# Side-chain replacements in a minibinder for a glycosyltransferase

The target is a glycosyltransferase from Lactobacillales, or possibly one domain of it.

Target sequence: MGEGKVHLINNGIDCDKFNFNPETRAKVRKALKVNDKFVVGHVGRFANEKNHSFLIDTFVEIYKEKNNSVLVLAGDGELLDSLKEKVLRLGIKNNVLFLGSRNDINEIMQAMDVFILPSTFEGLGIVAIEAQAVGLPCYVSDRVPEAVGITELVSHVSLKHSPKIWARQVLLDNLSNISRRSYIDEIKKNNYDVNDLSKWMETYYINLGKRNSM

Starting binder sequence: MMSEEEEFREYARSVLEDFISAVERRTKKGMSDGRFGFVYFRSLQALVELAEELGNDKLAKDFERILSLLRQKKRSSAEEASKLAEEILKSI

Modelled complex:
Amino acid sequence: MGEGKVHLINNGIDCDKFNFNPETRAKVRKALKVNDKFVVGHVGRFANEKNHSFLIDTFVEIYKEKNNSVLVLAGDGELLDSLKEKVLRLGIKNNVLFLGSRNDINEIMQAMDVFILPSTFEGLGIVAIEAQAVGLPCYVSDRVPEAVGITELVSHVSLKHSPKIWARQVLLDNLSNISRRSYIDEIKKNNYDVNDLSKWMETYYINLGKRNSM
Amino acid sequence: MMSEEEEFREYARSVLEDFISAVERRTKKGMSDGRFGFVYFRSLQALVELAEELGNDKLAKDFERILSLLRQKKRSSAEEASKLAEEILKSI
């Protein structure tokens, strides 16, 4: 059973925090002033491997077809200024929200309608597991490990395809505004809940106490 | 400049090729049945919608059969879906 414990230590998320709540979604969307918007989102450091320039190009293609779209970027990093300059040059400054580093990612993700992770490299891509937990459809690159796709919310899209192709896939999925729900049960079933590690430790400690009292 | 139909066919080929490869890799890794139900699922849903928009009822039906097999969440069903994807590739 050590393999299950090591997996949870290295790969688990807090399912108590990343549980979808419609009231949380409504509250955060109001706070971000995106109530009537189609929200495209990303969470991550502004680093080369996260491929934010490609993400912005994809968003432009989405915005061309769906004018009520906004891009929400949670994170910080050395590329921030160049990304802001790109957004200005493309004329979409008013449709991109740079939120900075946040410690409430579990709530920010609930405001999103689609999550796009076009990384050129990911160790695991745990942010995509977090997005799945809150019921957020995910479009991740073919360089994100396939193992992250544990629910029907994840689509792997090849980076050999243009931002226009990525945008088309996103737009077709969201024509019907499918109802959002929690996927916590699926996350737990696949052994990604760090709280199961706490339960394992608690059970182990109780069993040690029983042996010692003999 | 690529027509909308040719752009669709190029996208469809790419999705099907990636799907086939992903099923093969998950099979080699000995993944549990549940891990086969979501292989490129949303990309395949998009192909159904695009095929319908282009009036290609046969392809739409074929893609829907792949989705139906994936909903069974079994390795054997995903392998059958992969074989169907190979047949579709020969036709597009």

All structures and outcomes below are computed predictions, plausible but untested by experiment.

Round 1. With F38→W, S43→P and A46→L in its second helix, the binder is predicted to bind far better. The starting design has no reliable placement on the target, whereas this one docks. W38 rests against the target's E152, P43 against its Q169, and L46 against its R168, Q169 and L172. The added nonpolar surface probably suits the leucine and the hydrocarbon stems of these polar side chains, although the three contributions cannot be separated. This design becomes the template, the best so far, on which further replacements are made.

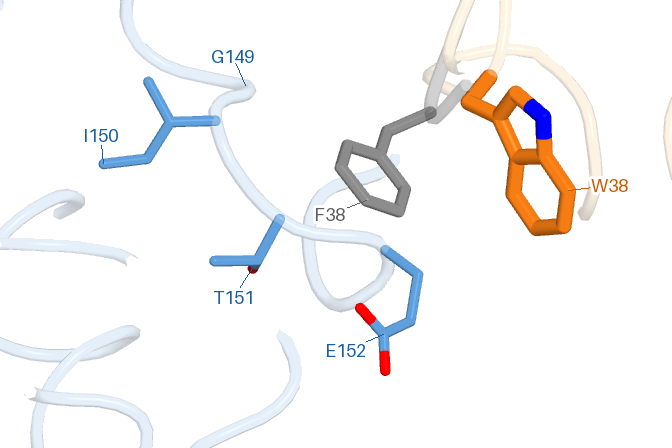
F38→W beside target G149, I150, T151 and E152, with the old side chain in gray, the new one in orange and target residues in blue. Here and below, any dashes link polar atoms that lie close in one sampled model; the discussion ignores those that don't recur across predictions.

Round 2. Making R35→Q, R42→I and E53→Q gives a design predicted to bind far worse. In the template, loop residue R35 hydrogen-bonds to the backbone of target I150, and E53 on the second helix forms a salt bridge with target R168. R42, on the same helix, lies against target Y139, hydrogen-bonds to S155 and the E152 backbone, and pairs with D173. Glutamine cannot form a salt bridge, and isoleucine has no polar side-chain group, which may explain why the variant has no dependable pose. The template is kept.

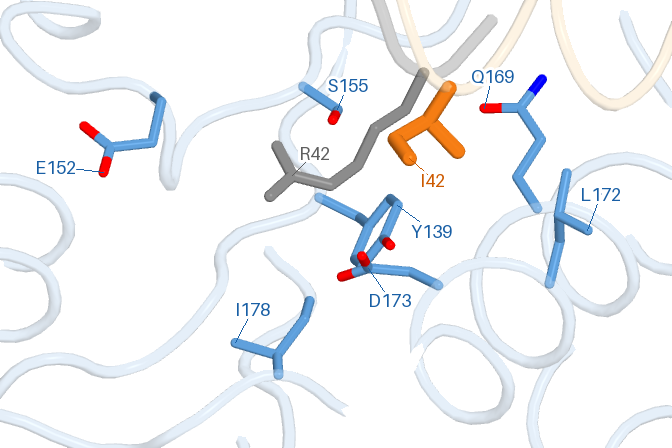
R42→I with target Y139, E152, S155, Q169, L172, D173 and I178.

Round 3. The combination R25→N, P43→Y and Q45→R is predicted to bind much worse. R25, on the first helix, forms a salt bridge with target E146, but the short, neutral asparagine makes no lasting contact. Y43 still lies against target Q169, and R45 meets target L172. However, the binder shifts, parting W38 from target E152 and V39 from target H156. The missing charge or the bulky tyrosine could be responsible, and the set is discarded.

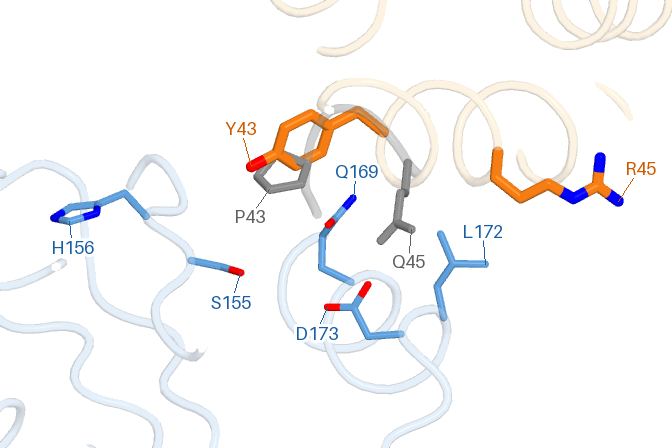
P43→Y and Q45→R near target S155, H156, Q169, L172 and D173.

Round 4. With Q45→R alone, the design is predicted to bind better. Glutamine at this second-helix position only grazes the target's L172 and D173. Arginine appears to suit both, laying its long stem along L172 and forming a salt bridge with D173. The binder's E49 also comes to rest on L172. This result suggests that round 3 suffered from the replacements at 25 or 43. R45 enters the template.

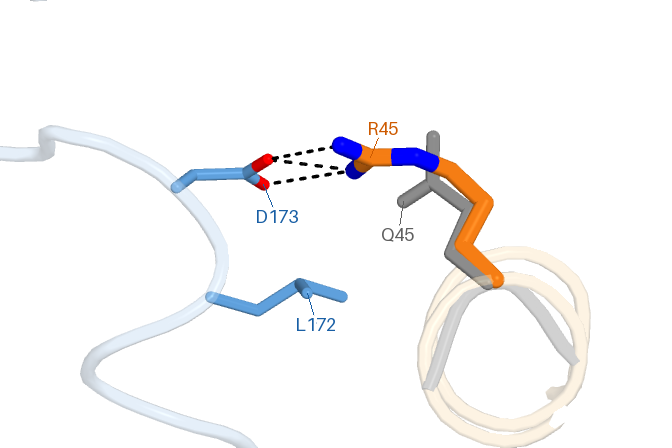
Q45→R beside target L172 and D173.

Round 5. After R26→K in the first helix, the binder is predicted to bind far worse. R26 donates a hydrogen bond to the backbone of target G149, while lysine finds no stable partner. Since the charge is unchanged, the reach and shape of arginine's guanidinium group probably matter in this template's pose. The template stands.

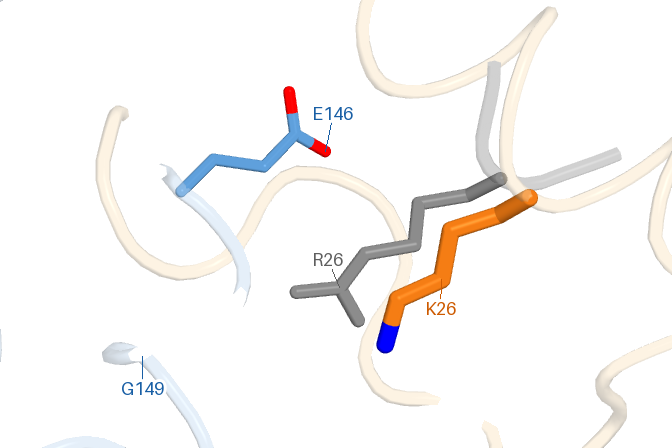
R26→K with target E146 and G149.

Round 6. A variant carrying R35→M, V39→I, P43→S and R45→M is predicted to bind worse. M35 settles against target A147, G149 and I150 but gives up a salt bridge with E152. M45 keeps the contact with target L172 but cannot pair with D173. V39, on the second helix, lies against target H156 and shares a backbone-to-backbone hydrogen bond with it, and I39 does neither. S43 hydrogen-bonds to target Q169, while the backbone of binder R42 stops doing so. The gains, which include a salt bridge from binder D18 to target K160, seem not to cover the losses, and D18 also approaches the like-charged target D142. None of these replacements is retained.

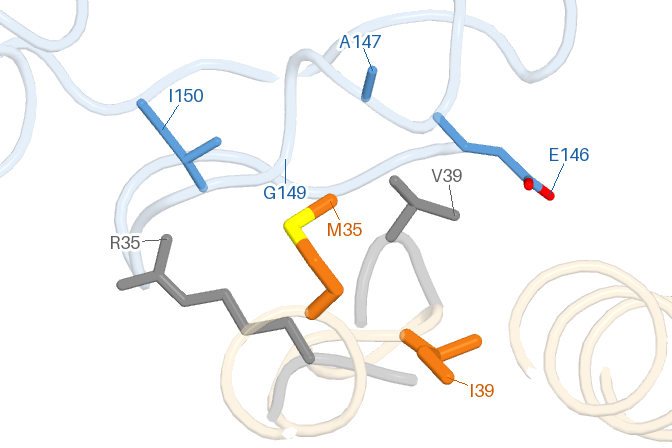
R35→M and V39→I near target E146, A147, G149 and I150, with the old binder superimposed on the new pose.

Round 7. With A22→K, R26→N and L46→I, the design is predicted to bind far worse and no longer docks convincingly. A22, on the first helix, only brushes target E146, so a lysine might have paired with that acid, but there is no pose to show it. Asparagine is probably too short to reach the target's G149 backbone as R26 does. Isoleucine branches nearer the backbone than leucine and may fit poorly against target R168, Q169 and L172. The template is unchanged.

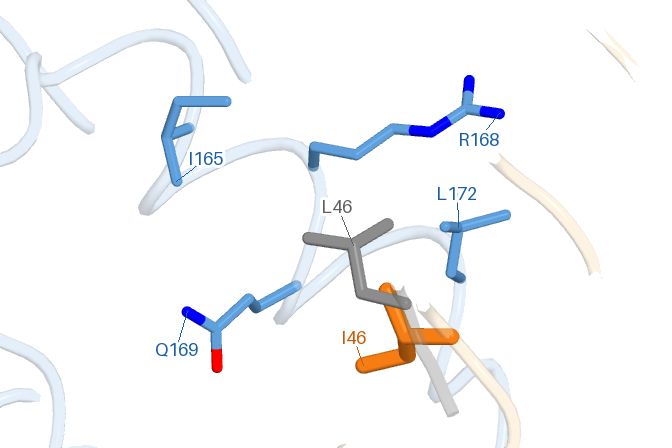
L46→I with target I165, R168, Q169 and L172.

Round 8. The replacements E10→W, R25→W, R45→K and E53→D yield a binder predicted to bind much worse. E10, on the first helix, scarcely meets target H161, but R25, R45 and E53 form salt bridges with target E146, D173 and R168, respectively. Tryptophan removes the charge at 25, while lysine and aspartate keep their charges with less reach. Any of these could contribute to the loss of a credible pose, and all are dropped.

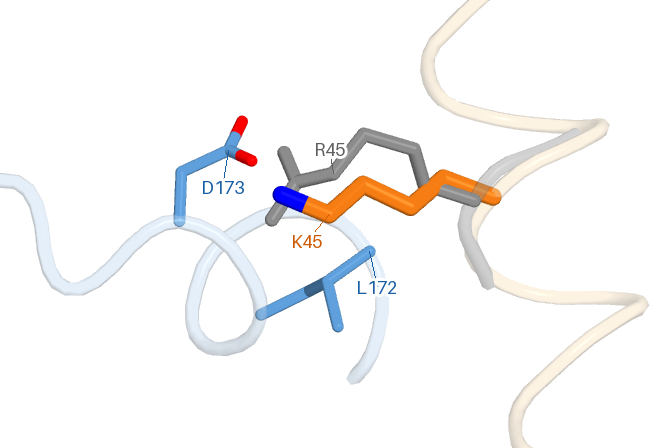
R45→K beside target L172 and D173.

Round 9. With S14→D, K58→E and S76→E, the design is predicted to bind about as well as the template. S14, on the first helix, touches and hydrogen-bonds to target H161. Aspartate keeps the hydrogen bond and adds a salt bridge to target K160. Positions 58 and 76, on the third and fourth helices, have no steady contact before or after. The new charge pair brings no net predicted gain in this combination, so the template stays.

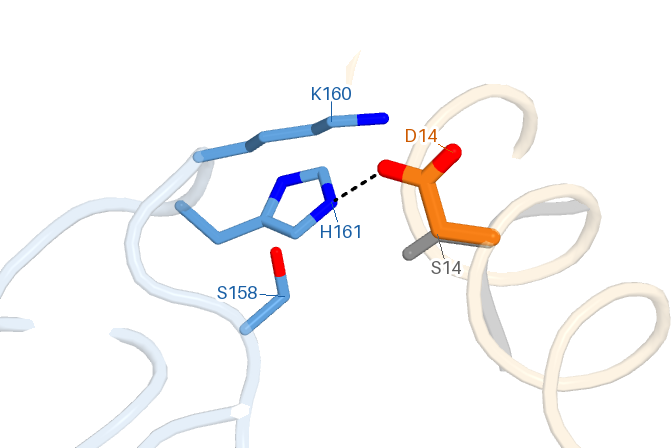
S14→D with target S158, K160 and H161.

Round 10. Introducing Y11→I, R35→M, R42→P and L46→D leaves the design predicted to bind far worse. Y11, on the first helix, rests on target H161 and I165 and hydrogen-bonds to Q169, which isoleucine's side chain cannot do. M35 lacks the charge to pair with target E152. Proline removes R42's polar network and may strain the helix, while D46 puts a charge where leucine covers target L172. No reliable pose emerges, the cost cannot be assigned to one position, and the variant is set aside.

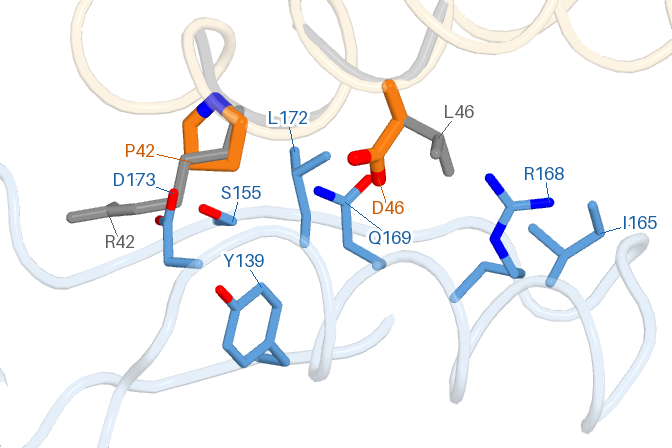
R42→P and L46→D near target Y139, S155, I165, R168, Q169, L172 and D173, with the variant superimposed on the earlier design's pose.

Round 11. With the single replacement L67→I in the third helix, the binder is predicted to bind worse. Neither side chain makes steady contact with the target, yet the interface changes. Binder E7 gains contacts with target S162 and I165, and binder R35 hydrogen-bonds to the target's G149 backbone. Meanwhile, R25 loses target E146 and V39 loses target H156. Altered packing within the binder may be the cause, though the contacts do not establish this. L67 is kept.

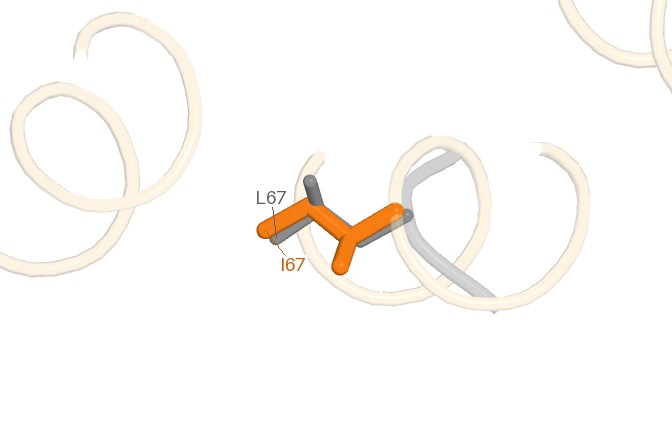
L67→I, with the old binder superimposed on the new pose and no target residue near enough to draw.

Round 12. A design with R25→Q, V39→A and R42→F is predicted to bind far worse. Glutamine forfeits the salt bridge to target E146, and alanine offers less surface to target H156. Phenylalanine could in principle lie against target Y139, but it cannot reproduce arginine's polar bonds to E152, S155 and D173. As in the other rounds that replace R42, no trustworthy pose remains. The template is retained.

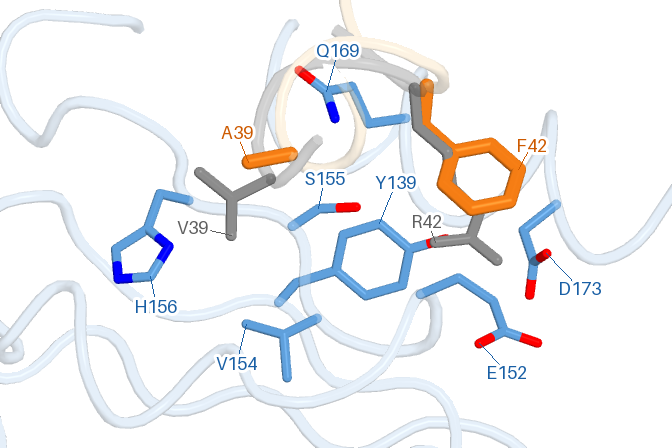
R42→F and V39→A with target Y139, E152, V154, S155, H156, Q169 and D173.

Round 13. With S14→W, R26→L, R35→N and E49→D, the binder is predicted to bind much worse and has no settled placement. Tryptophan may crowd the spot where S14 meets target H161. L26 cannot make the side-chain hydrogen bond to target G149, nor N35 the salt bridge to target E152. E49, on the second helix, pairs with target R168 and touches L172, and aspartate may fall short of both. The template does not change.

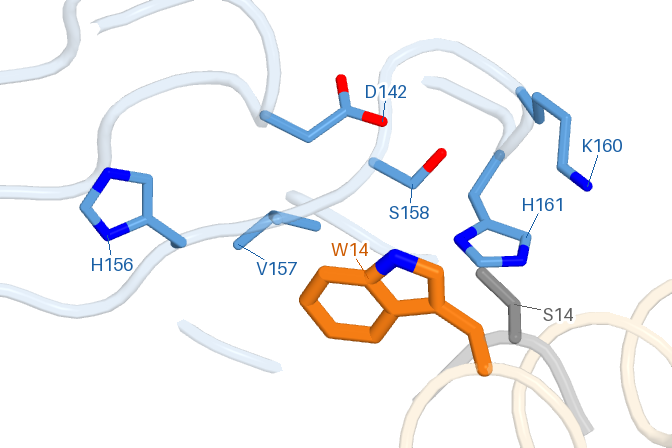
S14→W near target D142, H156, V157, S158, K160 and H161.

Round 14. Combining S14→D, L59→Q, S82→A and E86→K gives a design predicted to bind better. D14 again pairs with target K160 and hydrogen-bonds to target H161. Position 59 on the third helix and positions 82 and 86 on the fourth have no lasting target contact. Because D14 makes the same bonds in round 9 without a net gain, the contacts alone do not explain the difference. The accompanying replacements may act through the binder's fold or overall charge. All four join the template.

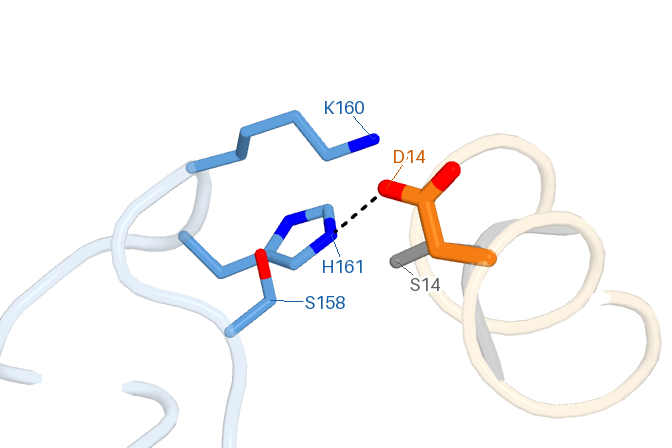
S14→D beside target S158, K160 and H161.

Round 15. With R26→K, V39→M and E49→V, the design is predicted to bind better. M39 preserves the backbone hydrogen bond to target H156 and spreads across E146, G149, V154, S155 and H156. Its long, flexible side chain plausibly fills this surface better than valine, though it is not tested alone. Unlike in round 5, R26 has no steady contact to lose in this template, which may explain why lysine, just brushing target E146, is now tolerated. V49 gives up the salt bridge to target R168, and binder L46 leaves target L172. Binder R35 trades the target's I150 backbone for a salt bridge with E152, and binder Y40 gains a hydrogen bond to target H156. All three replacements are kept.

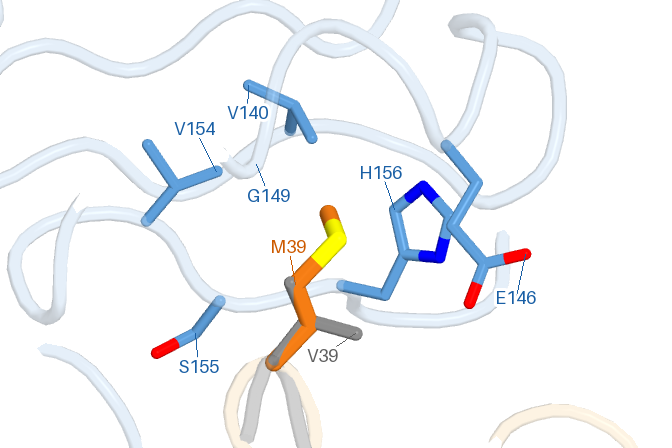
V39→M with target V140, E146, G149, V154, S155 and H156.

The design from round 15 is the best overall. It has a confidently modelled interface and is predicted to bind far better than the starting design.

Final binder sequence: MMSEEEEFREYARDVLEDFISAVERKTKKGMSDGRFGWMYFRPLRLLVVLAEELGNDKQAKDFERILSLLRQKKRSSAEEAAKLAKEILKSI

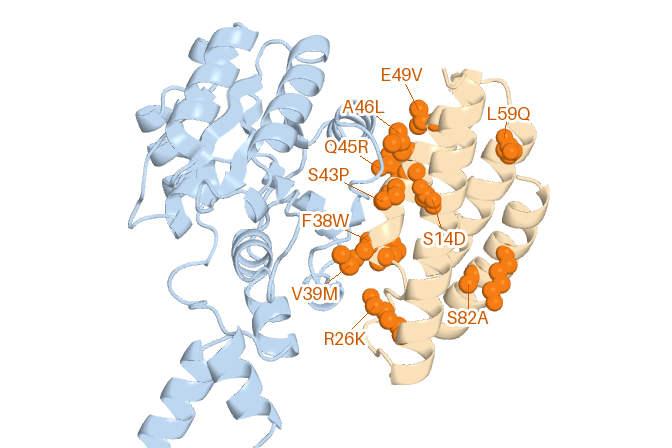
The final complex, with the target in pale blue, the binder in pale orange and side chains that differ from the start as orange spheres.

For this target, the predictions favor a binder whose second helix carries most of the interface, supported by the first helix and the loop at 35. They favor arginines facing the target's acids: R25 at E146, R35 at E152, and R42 and R45 at D173. R42 has the most varied polar bonds, while R45 is the one with a predicted benefit shown in isolation. Acidic side chains at binder positions 14 and 53 complement target K160 and R168.

Between these charge pairs, the modelled interface uses close packing: W38 on target E152, M39 along the target's V154 to H156 strand, P43 on Q169, and L46 on R168 and Q169. Binder Y11 and Y40 combine packing with hydrogen bonds, to target Q169 and H156 respectively.

The predictions disfavor neutralizing the arginines at 25, 35, 42 and 45, shortening E53, or replacing L46 with isoleucine or aspartate, although this evidence comes from combined replacements. They also warn against assuming that a conservative replacement is harmless. L67→I lowers predicted binding from outside the interface, and the effect of R26→K appears to depend on the rest of the design.